Biochemist: What surface does this minibinder cover? The target is a response regulatory domain-containing protein.

Target sequence: MSEVPLTAVVDDDEAIREAVQSLIRSAGFRAETFPSAEDFWHAGHLQDTACLIVDVRMPRISGLEFQRQLTAANCPIPLIFITAHGDAEMRARALRAGAVAFLDQPFSDEILLRAAHAALQSSRRGV

Starting binder: MPEADRRRQREVIDEFLRALSVLRDLKAYGRDHGVEGEPENRRQVRDAQARVRALARELDEVSA

Here is the predicted structure of the unmutated complex.
């Protein structure tokens, strides 16, 4: 039995989480959702998560702070940010810290899928 | 896949991505301007959420 890599979607809005999950699944990727960075940490999916799709603007632990926490914990899960409005400095910080992509909305599904493929390649965690 | 089916799928995806952007903008606006509790903002967010969910279901159908 092969393990299918997980794409985890972290966003505080349930409709957005469900919608992004549907989009990712329509492309053939396994996807699960989490309402916060805290919930992701508590769920214990660090071993099987190969890609993170994260909202930049979340209460308590923002997407950028979540990225910092992952780095500090030596958990180099590839991360794609999605935001309604990002500025050039925020984008530069995220990419310099190792994010695979930083997507402003609206974005094309092609761009997201290309970023997800790149994230999975960066993970290099096969079974 | 017939070209008509591919064109329909493309249209659904494009509309879905626009609807998702609208929902995120509405939520950001409500937070930034302190109007999350106001009836007009709540209705707009709820309508946008419903639109996103409907398009996600349509996406599931055209992708099956």
């Amino acid at each position: 039995m092969s393990e299918v890599p997980l794409t985890a979607v972290v966003d505080d809005d349930e409709a957005i989480r469900e919608a992004v999950q549907s989009l990712i699944r329509s492309a053939g990727f396994r996807a699960e959702t989490f309402p916060s960075a805290e919930d992701f940490w508590h769920a214990g999916h660090l071993q099987d998560t190969a890609c993170l799709i994260v909202d930049v603007r979340m209460p308590r632990i923002s997407g950028l702070e979540f990225q910092r926490q992952l780095t500090a914990a030596n958990c180099p899960i590839p991360l794609i940010f999605i935001t309604a409005h990002g500025d050039a400095e925020m984008r530069a910080r995220a990419l310099r810290a190792g994010a695979v992509a930083f997507l402003d909305q609206p974005f094309s599904d092609e761009i997201l899928l290309r970023a997800a493929h790149a994230a999975l390649q960066s993970s290099r965690r096969g079974v | 896949m017939p070209e008509a089916d591919r064109r329909r799928q493309r249209e659904v995806i494009d509309e879905f991505l626009r609807a998702l952007s609208v929902l995120r903008d509405l939520k950001a606006y409500g937070r930034d301007h302190g109007v999350e509790g106001e009836p007009e903002n709540r209705r707009q967010v709820r309508d946008a959420q419903a639109r996103v969910r409907a398009l996600a279901r349509e996406l599931d159908e055209v992708s099956a």

Structural biologist: The binder's two helices lie over the target helix that includes Glu14 through Ser26, along with nearby strands and loops. Everything here is computed: the structures are predictions, and each outcome comes from a calculation rather than an experiment.

Biochemist: Call the best binder so far the parent sequence, and compare each trial with it. What does the binder mutation Arg10→Tyr do in helix 1?

Structural biologist: Predicted affinity falls sharply. Arg10 forms a salt bridge with target Asp109, and with tyrosine the binder cannot be placed reliably on the target. Losing the charge pair is a plausible cause.

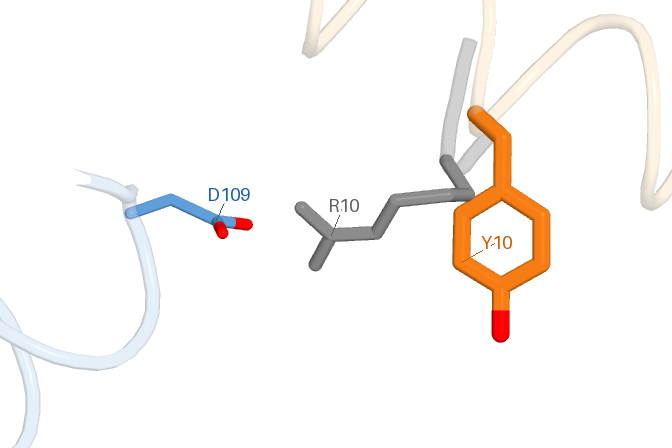
Binder Arg10→Tyr near target Asp109, with the old side chain gray, the new one orange and the target blue. Dashes in these pictures mark polar contacts in a single prediction; the text counts only contacts that most of the models share.

Biochemist: And Gln49→Gly, in helix 2?

Structural biologist: That is expected to reduce affinity. Glutamine hydrogen-bonds to target Asp13 and rests against Ala15, whereas glycine only grazes Ala15. Glycine's flexibility may also loosen the helix.

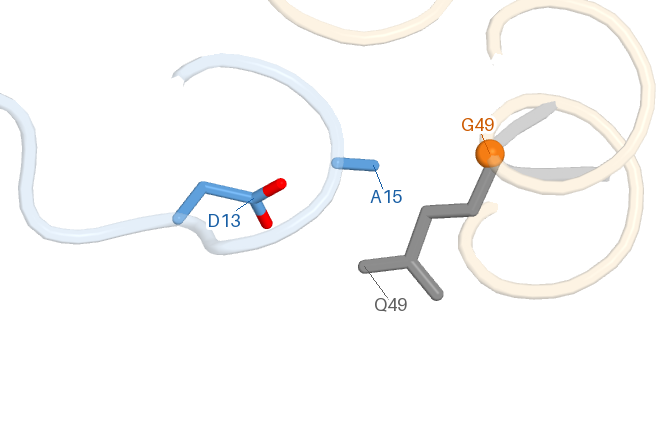
Binder Gln49→Gly with target Asp13 and Ala15.

Biochemist: How does Leu17→Met fare in helix 1?

Structural biologist: It is predicted to boost binding and enters the parent sequence. Leucine touches target Phe107, Ser108 and Asp109; methionine keeps Phe107 and Asp109, while binder Asp32 gains a hydrogen bond to target His85. The more flexible side chain may settle better here, though the contacts give no clear explanation.

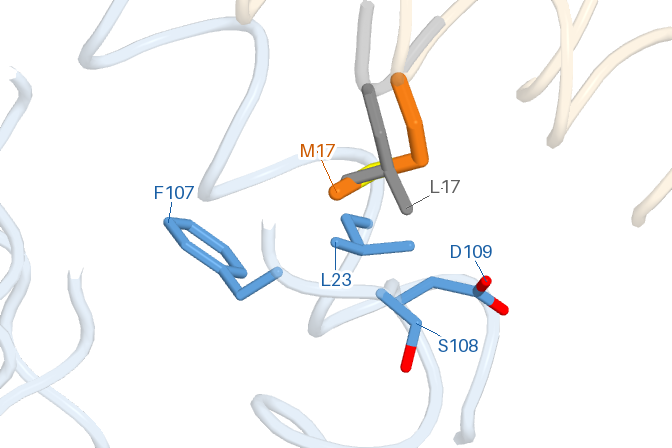
Binder Leu17→Met with target Leu23, Phe107, Ser108 and Asp109.

Biochemist: With Met17 in place, what about Asp60→Phe in helix 2?

Structural biologist: The calculation disfavors it. Aspartate hydrogen-bonds to target Ser22, a role the phenyl ring cannot fill, and the ring finds no lasting partner of its own.

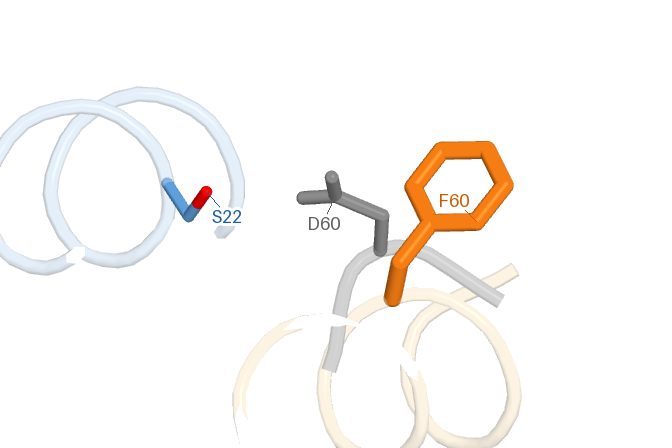
Binder Asp60→Phe with target Ser22.

Biochemist: Back in helix 1, what comes of Ile13→Gln?

Structural biologist: A large drop in predicted affinity. Isoleucine lies against target Asp109, and the glutamine variant has no dependable docking arrangement. A polar side chain may suit this spot poorly, even beside an acidic residue.

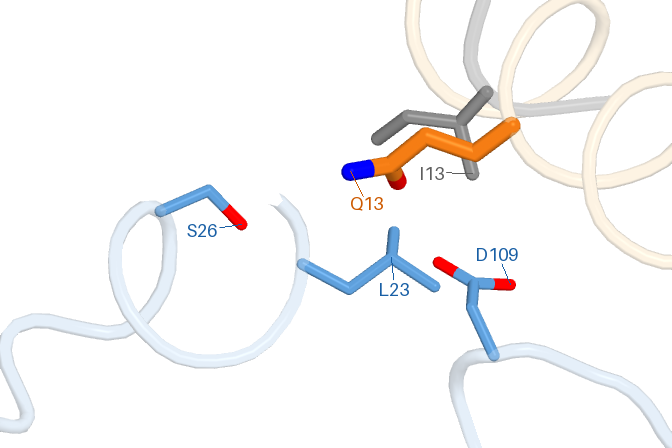
Binder Ile13→Gln with target Leu23, Ser26 and Asp109.

Biochemist: And Arg24→Ala, further along that helix?

Structural biologist: It is predicted to diminish binding. On the target, arginine makes salt bridges to Asp11 and Asp55, hydrogen-bonds to the Ile82 backbone, and fits against Ile16, Ile82, Thr83 and Gln105. Alanine merely brushes Ala84 and Gln105, apparently lacking both the reach and the charge for this acidic site.

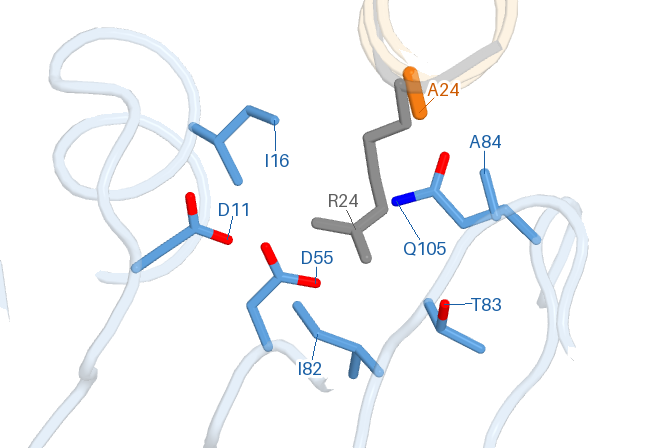
Binder Arg24→Ala with target Asp11, Ile16, Asp55, Ile82, Thr83, Ala84 and Gln105.

Biochemist: What does Ser63→Lys do at the end of helix 2?

Structural biologist: Predicted affinity falls. Lysine keeps serine's contact with target Ser26 and adds a hydrogen bond to its backbone, but binder Phe16 and Leu59 both lose touch with target Leu23. That hydrophobic packing may be worth more than the new bond.

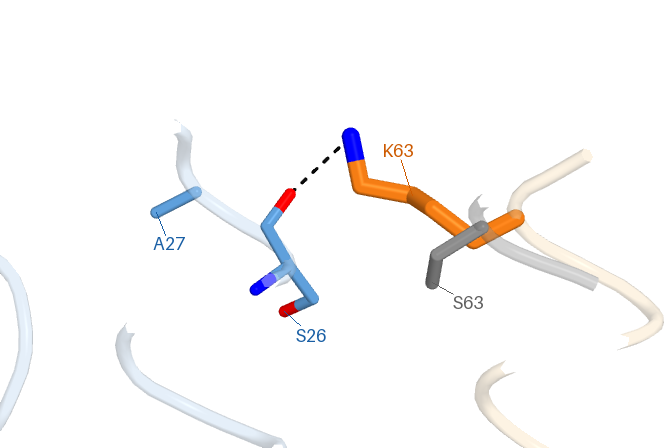
Binder Ser63→Lys with target Ser26 and Ala27.

Biochemist: How about Arg10→Asn, in helix 1?

Structural biologist: It is expected to reduce affinity greatly. In this parent sequence, arginine pairs with target Asp109 and Glu110, while asparagine makes no stable contact. With both a bulky and a small neutral replacement faring badly, a long, positive side chain seems to be what matters.

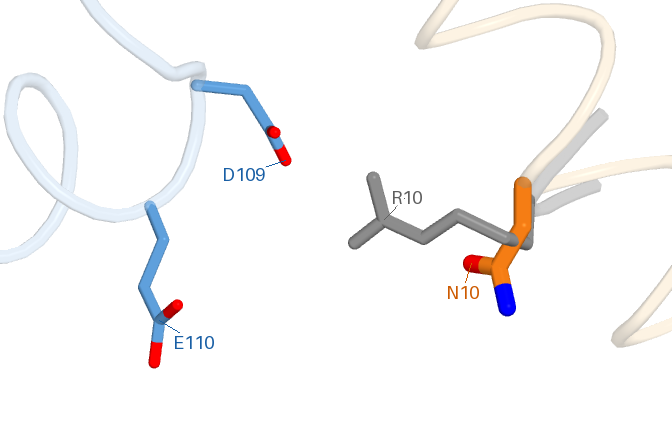
Binder Arg10→Asn with target Asp109 and Glu110.

Biochemist: And Lys27→Tyr, in the same helix?

Structural biologist: That mutation is disfavored by the calculation. Lysine's salt bridge to target Asp13 gives way to a hydrogen bond, and the ring leans on Asp13 and Ile16. Meanwhile binder Leu20 loses target Ile16, and binder Arg24 loses its bonds to target Asp55 and the Ile82 backbone. The ring may be displacing its neighbors.

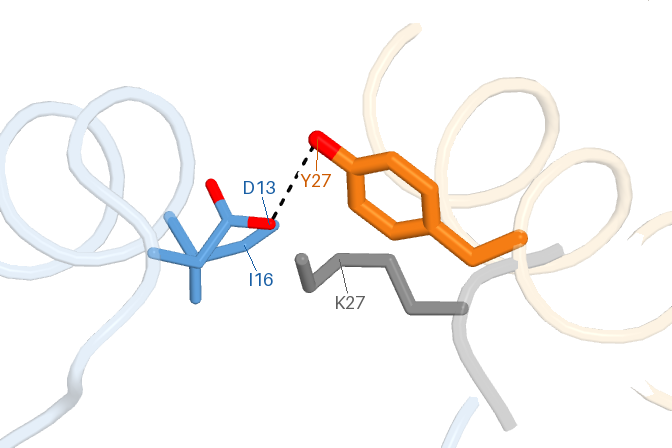
Binder Lys27→Tyr with target Asp13 and Ile16.

Biochemist: What happens with Phe16→Leu, midway along helix 1?

Structural biologist: Predicted affinity rises substantially, so Leu16 joins Met17 in the parent sequence. Phenylalanine contacts target Ala19 and Leu23; leucine keeps only Ala19. However, binder Ile13 now reaches target Leu23, binder Val52 meets target Ala15, and the backbone of binder Ala56 hydrogen-bonds to target Ser22. The smaller side chain probably lets both helices sit closer to the target.

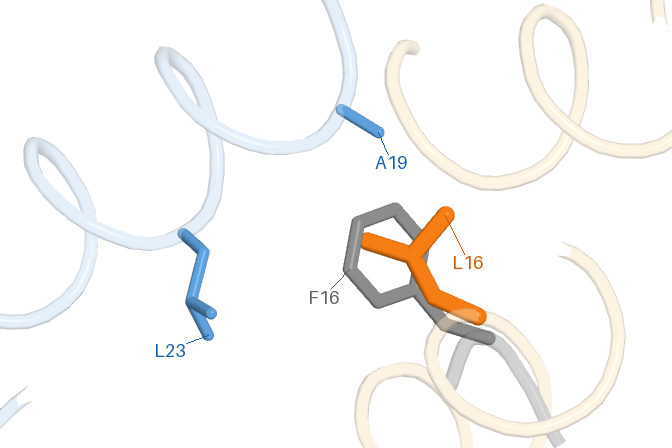
Binder Phe16→Leu with target Ala19 and Leu23.

Biochemist: On that background, what does Asp25→Glu do in helix 1?

Structural biologist: Predicted affinity is about the same, and Asp25 stays. The longer acid hydrogen-bonds to target His85 instead of Gln105, seemingly an even trade.

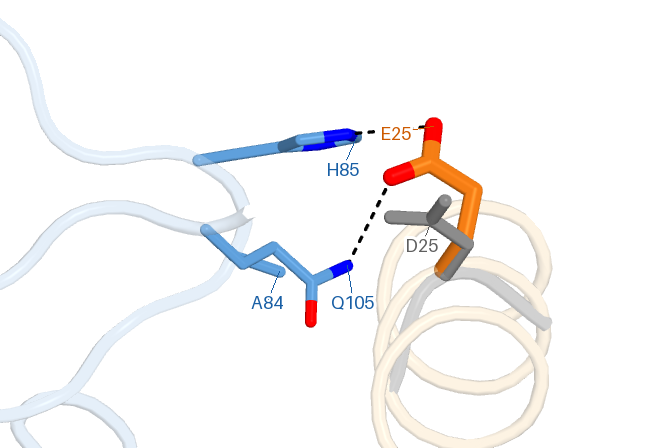
Binder Asp25→Glu with target Ala84, His85 and Gln105.

Biochemist: What about Met17→Tyr?

Structural biologist: Binding is predicted to diminish. Tyrosine retains methionine's contacts with target Phe107 and Asp109 and adds Leu23 and Ser108. Yet binder Arg10 loses its salt bridge to target Asp109, and binder Asp32 its hydrogen bond to target His85. Making room for the ring may cost more than the extra contact returns.

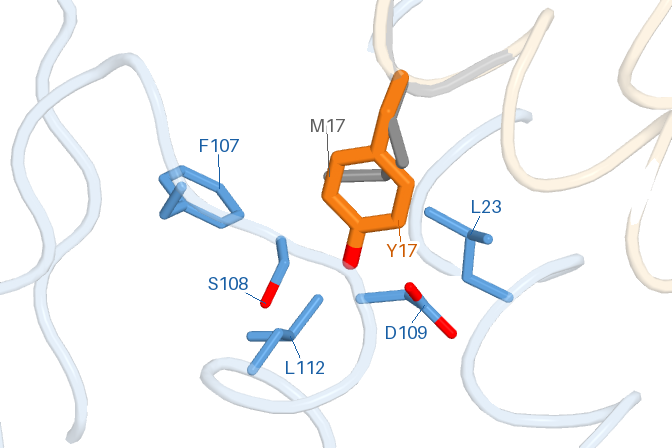
Binder Met17→Tyr with target Leu23, Phe107, Ser108, Asp109 and Leu112.

Biochemist: And Val52→Ser, in helix 2?

Structural biologist: The calculation is essentially indifferent, so valine remains. Serine gives up the contact with target Ala15, while binder Ala56 picks up target Ala19, which may compensate.

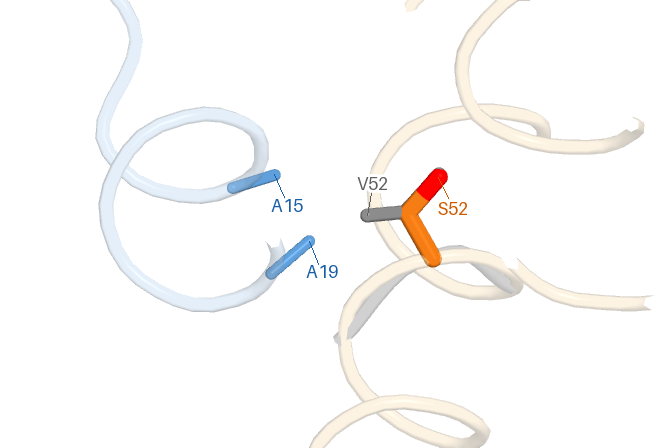
Binder Val52→Ser with target Ala15 and Ala19.

Biochemist: Next door, how does Arg53→Met fare?

Structural biologist: Expected affinity hardly moves, and the parent sequence keeps arginine. Methionine forfeits salt bridges to target Glu14 and Glu18 but still lies against Glu14 and Ala15. Those charge pairs may contribute little overall, as is common where water competes for them.

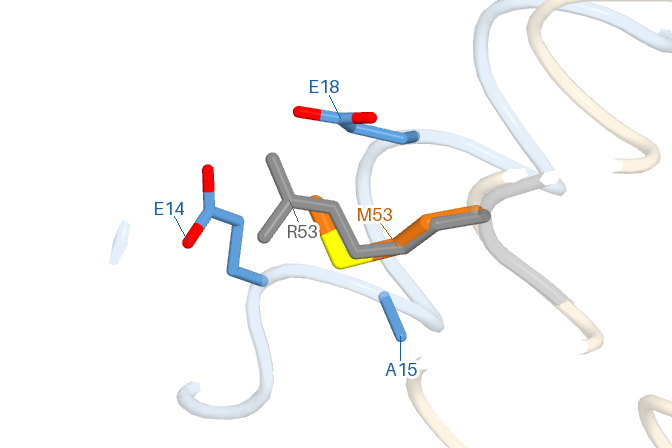
Binder Arg53→Met with target Glu14, Ala15 and Glu18.

Biochemist: What does Ala28→Glu do, late in helix 1?

Structural biologist: It leaves predicted binding much as it is and is not carried forward. Alanine touches target His85; glutamate also reaches Ala84 and forms a salt bridge with Arg57. Binder Asp32 loses its hydrogen bond to target His85, perhaps offsetting the gain.

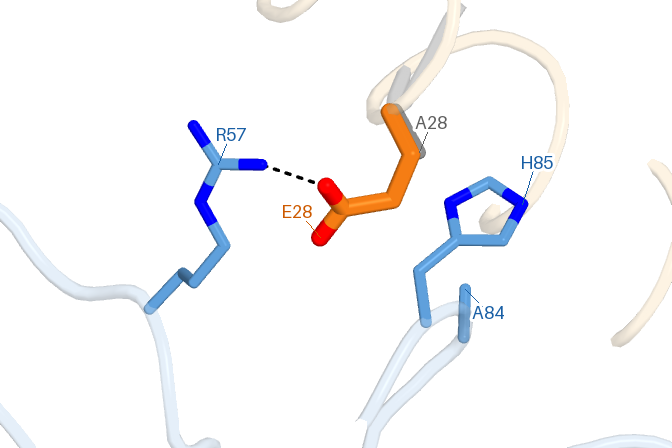
Binder Ala28→Glu with target Arg57, Ala84 and His85.

Biochemist: And Ser21→Ala, in that helix too?

Structural biologist: Predicted affinity holds steady, and serine stays. The hydrogen bond to target Gln105 comes from this residue's backbone and survives the mutation, which likely explains the tolerance.

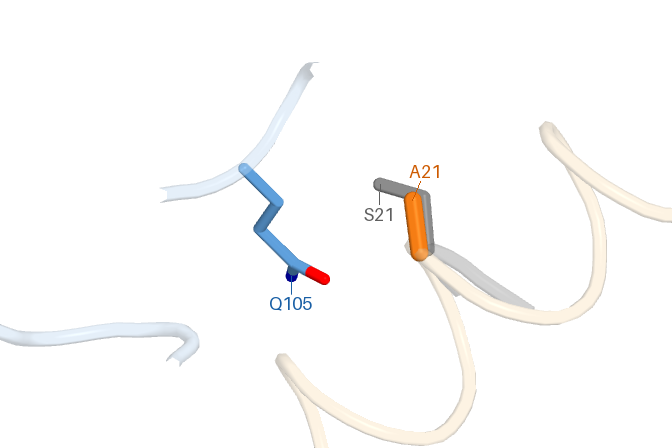
Binder Ser21→Ala with target Gln105.

Biochemist: Which design comes out best overall?

Structural biologist: The one carrying Phe16→Leu/Leu17→Met, which is predicted to bind far better than the starting binder, in a confidently modelled complex.

Its sequence: MPEADRRRQREVIDELMRALSVLRDLKAYGRDHGVEGEPENRRQVRDAQARVRALARELDEVSA

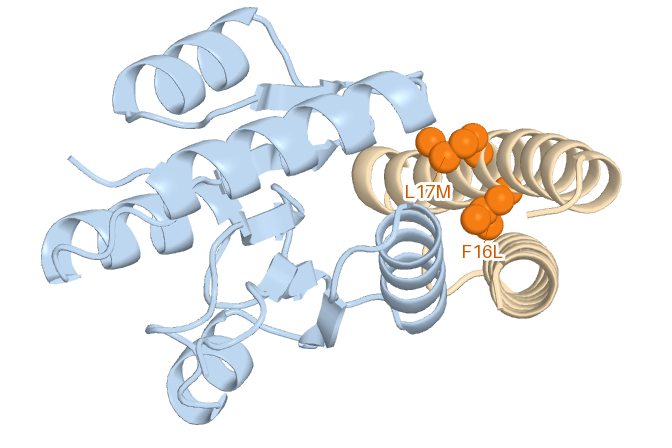
The whole final complex, with the target pale blue, the binder pale orange and the side chains from Phe16→Leu/Leu17→Met as orange spheres.

Biochemist: So what does this target want from a binder?

Structural biologist: The predictions favor long, positive side chains along helix 1, facing the target's acids: binder Arg10 at target Asp109, Arg24 at target Asp11 and Asp55, and Lys27 at target Asp13. Between them, they favor nonaromatic hydrophobic residues, namely binder Ile13, Leu16 and Met17, against target Ala19, Leu23, Phe107 and Asp109. On helix 2, they prefer Gln49 and Asp60 as hydrogen-bond partners for target Asp13 and Ser22, and serine over lysine at position 63.

Binder positions 21, 25, 28, 52 and 53 tolerate the mutations tried, so not every salt bridge appears to count. The calculations argue most strongly against a neutral residue at binder position 10 or polar glutamine at 13. They also disfavor trimming Arg24 or Gln49, and placing aromatic rings at 16, 17, 27 or 60, even where a ring touches more of the target.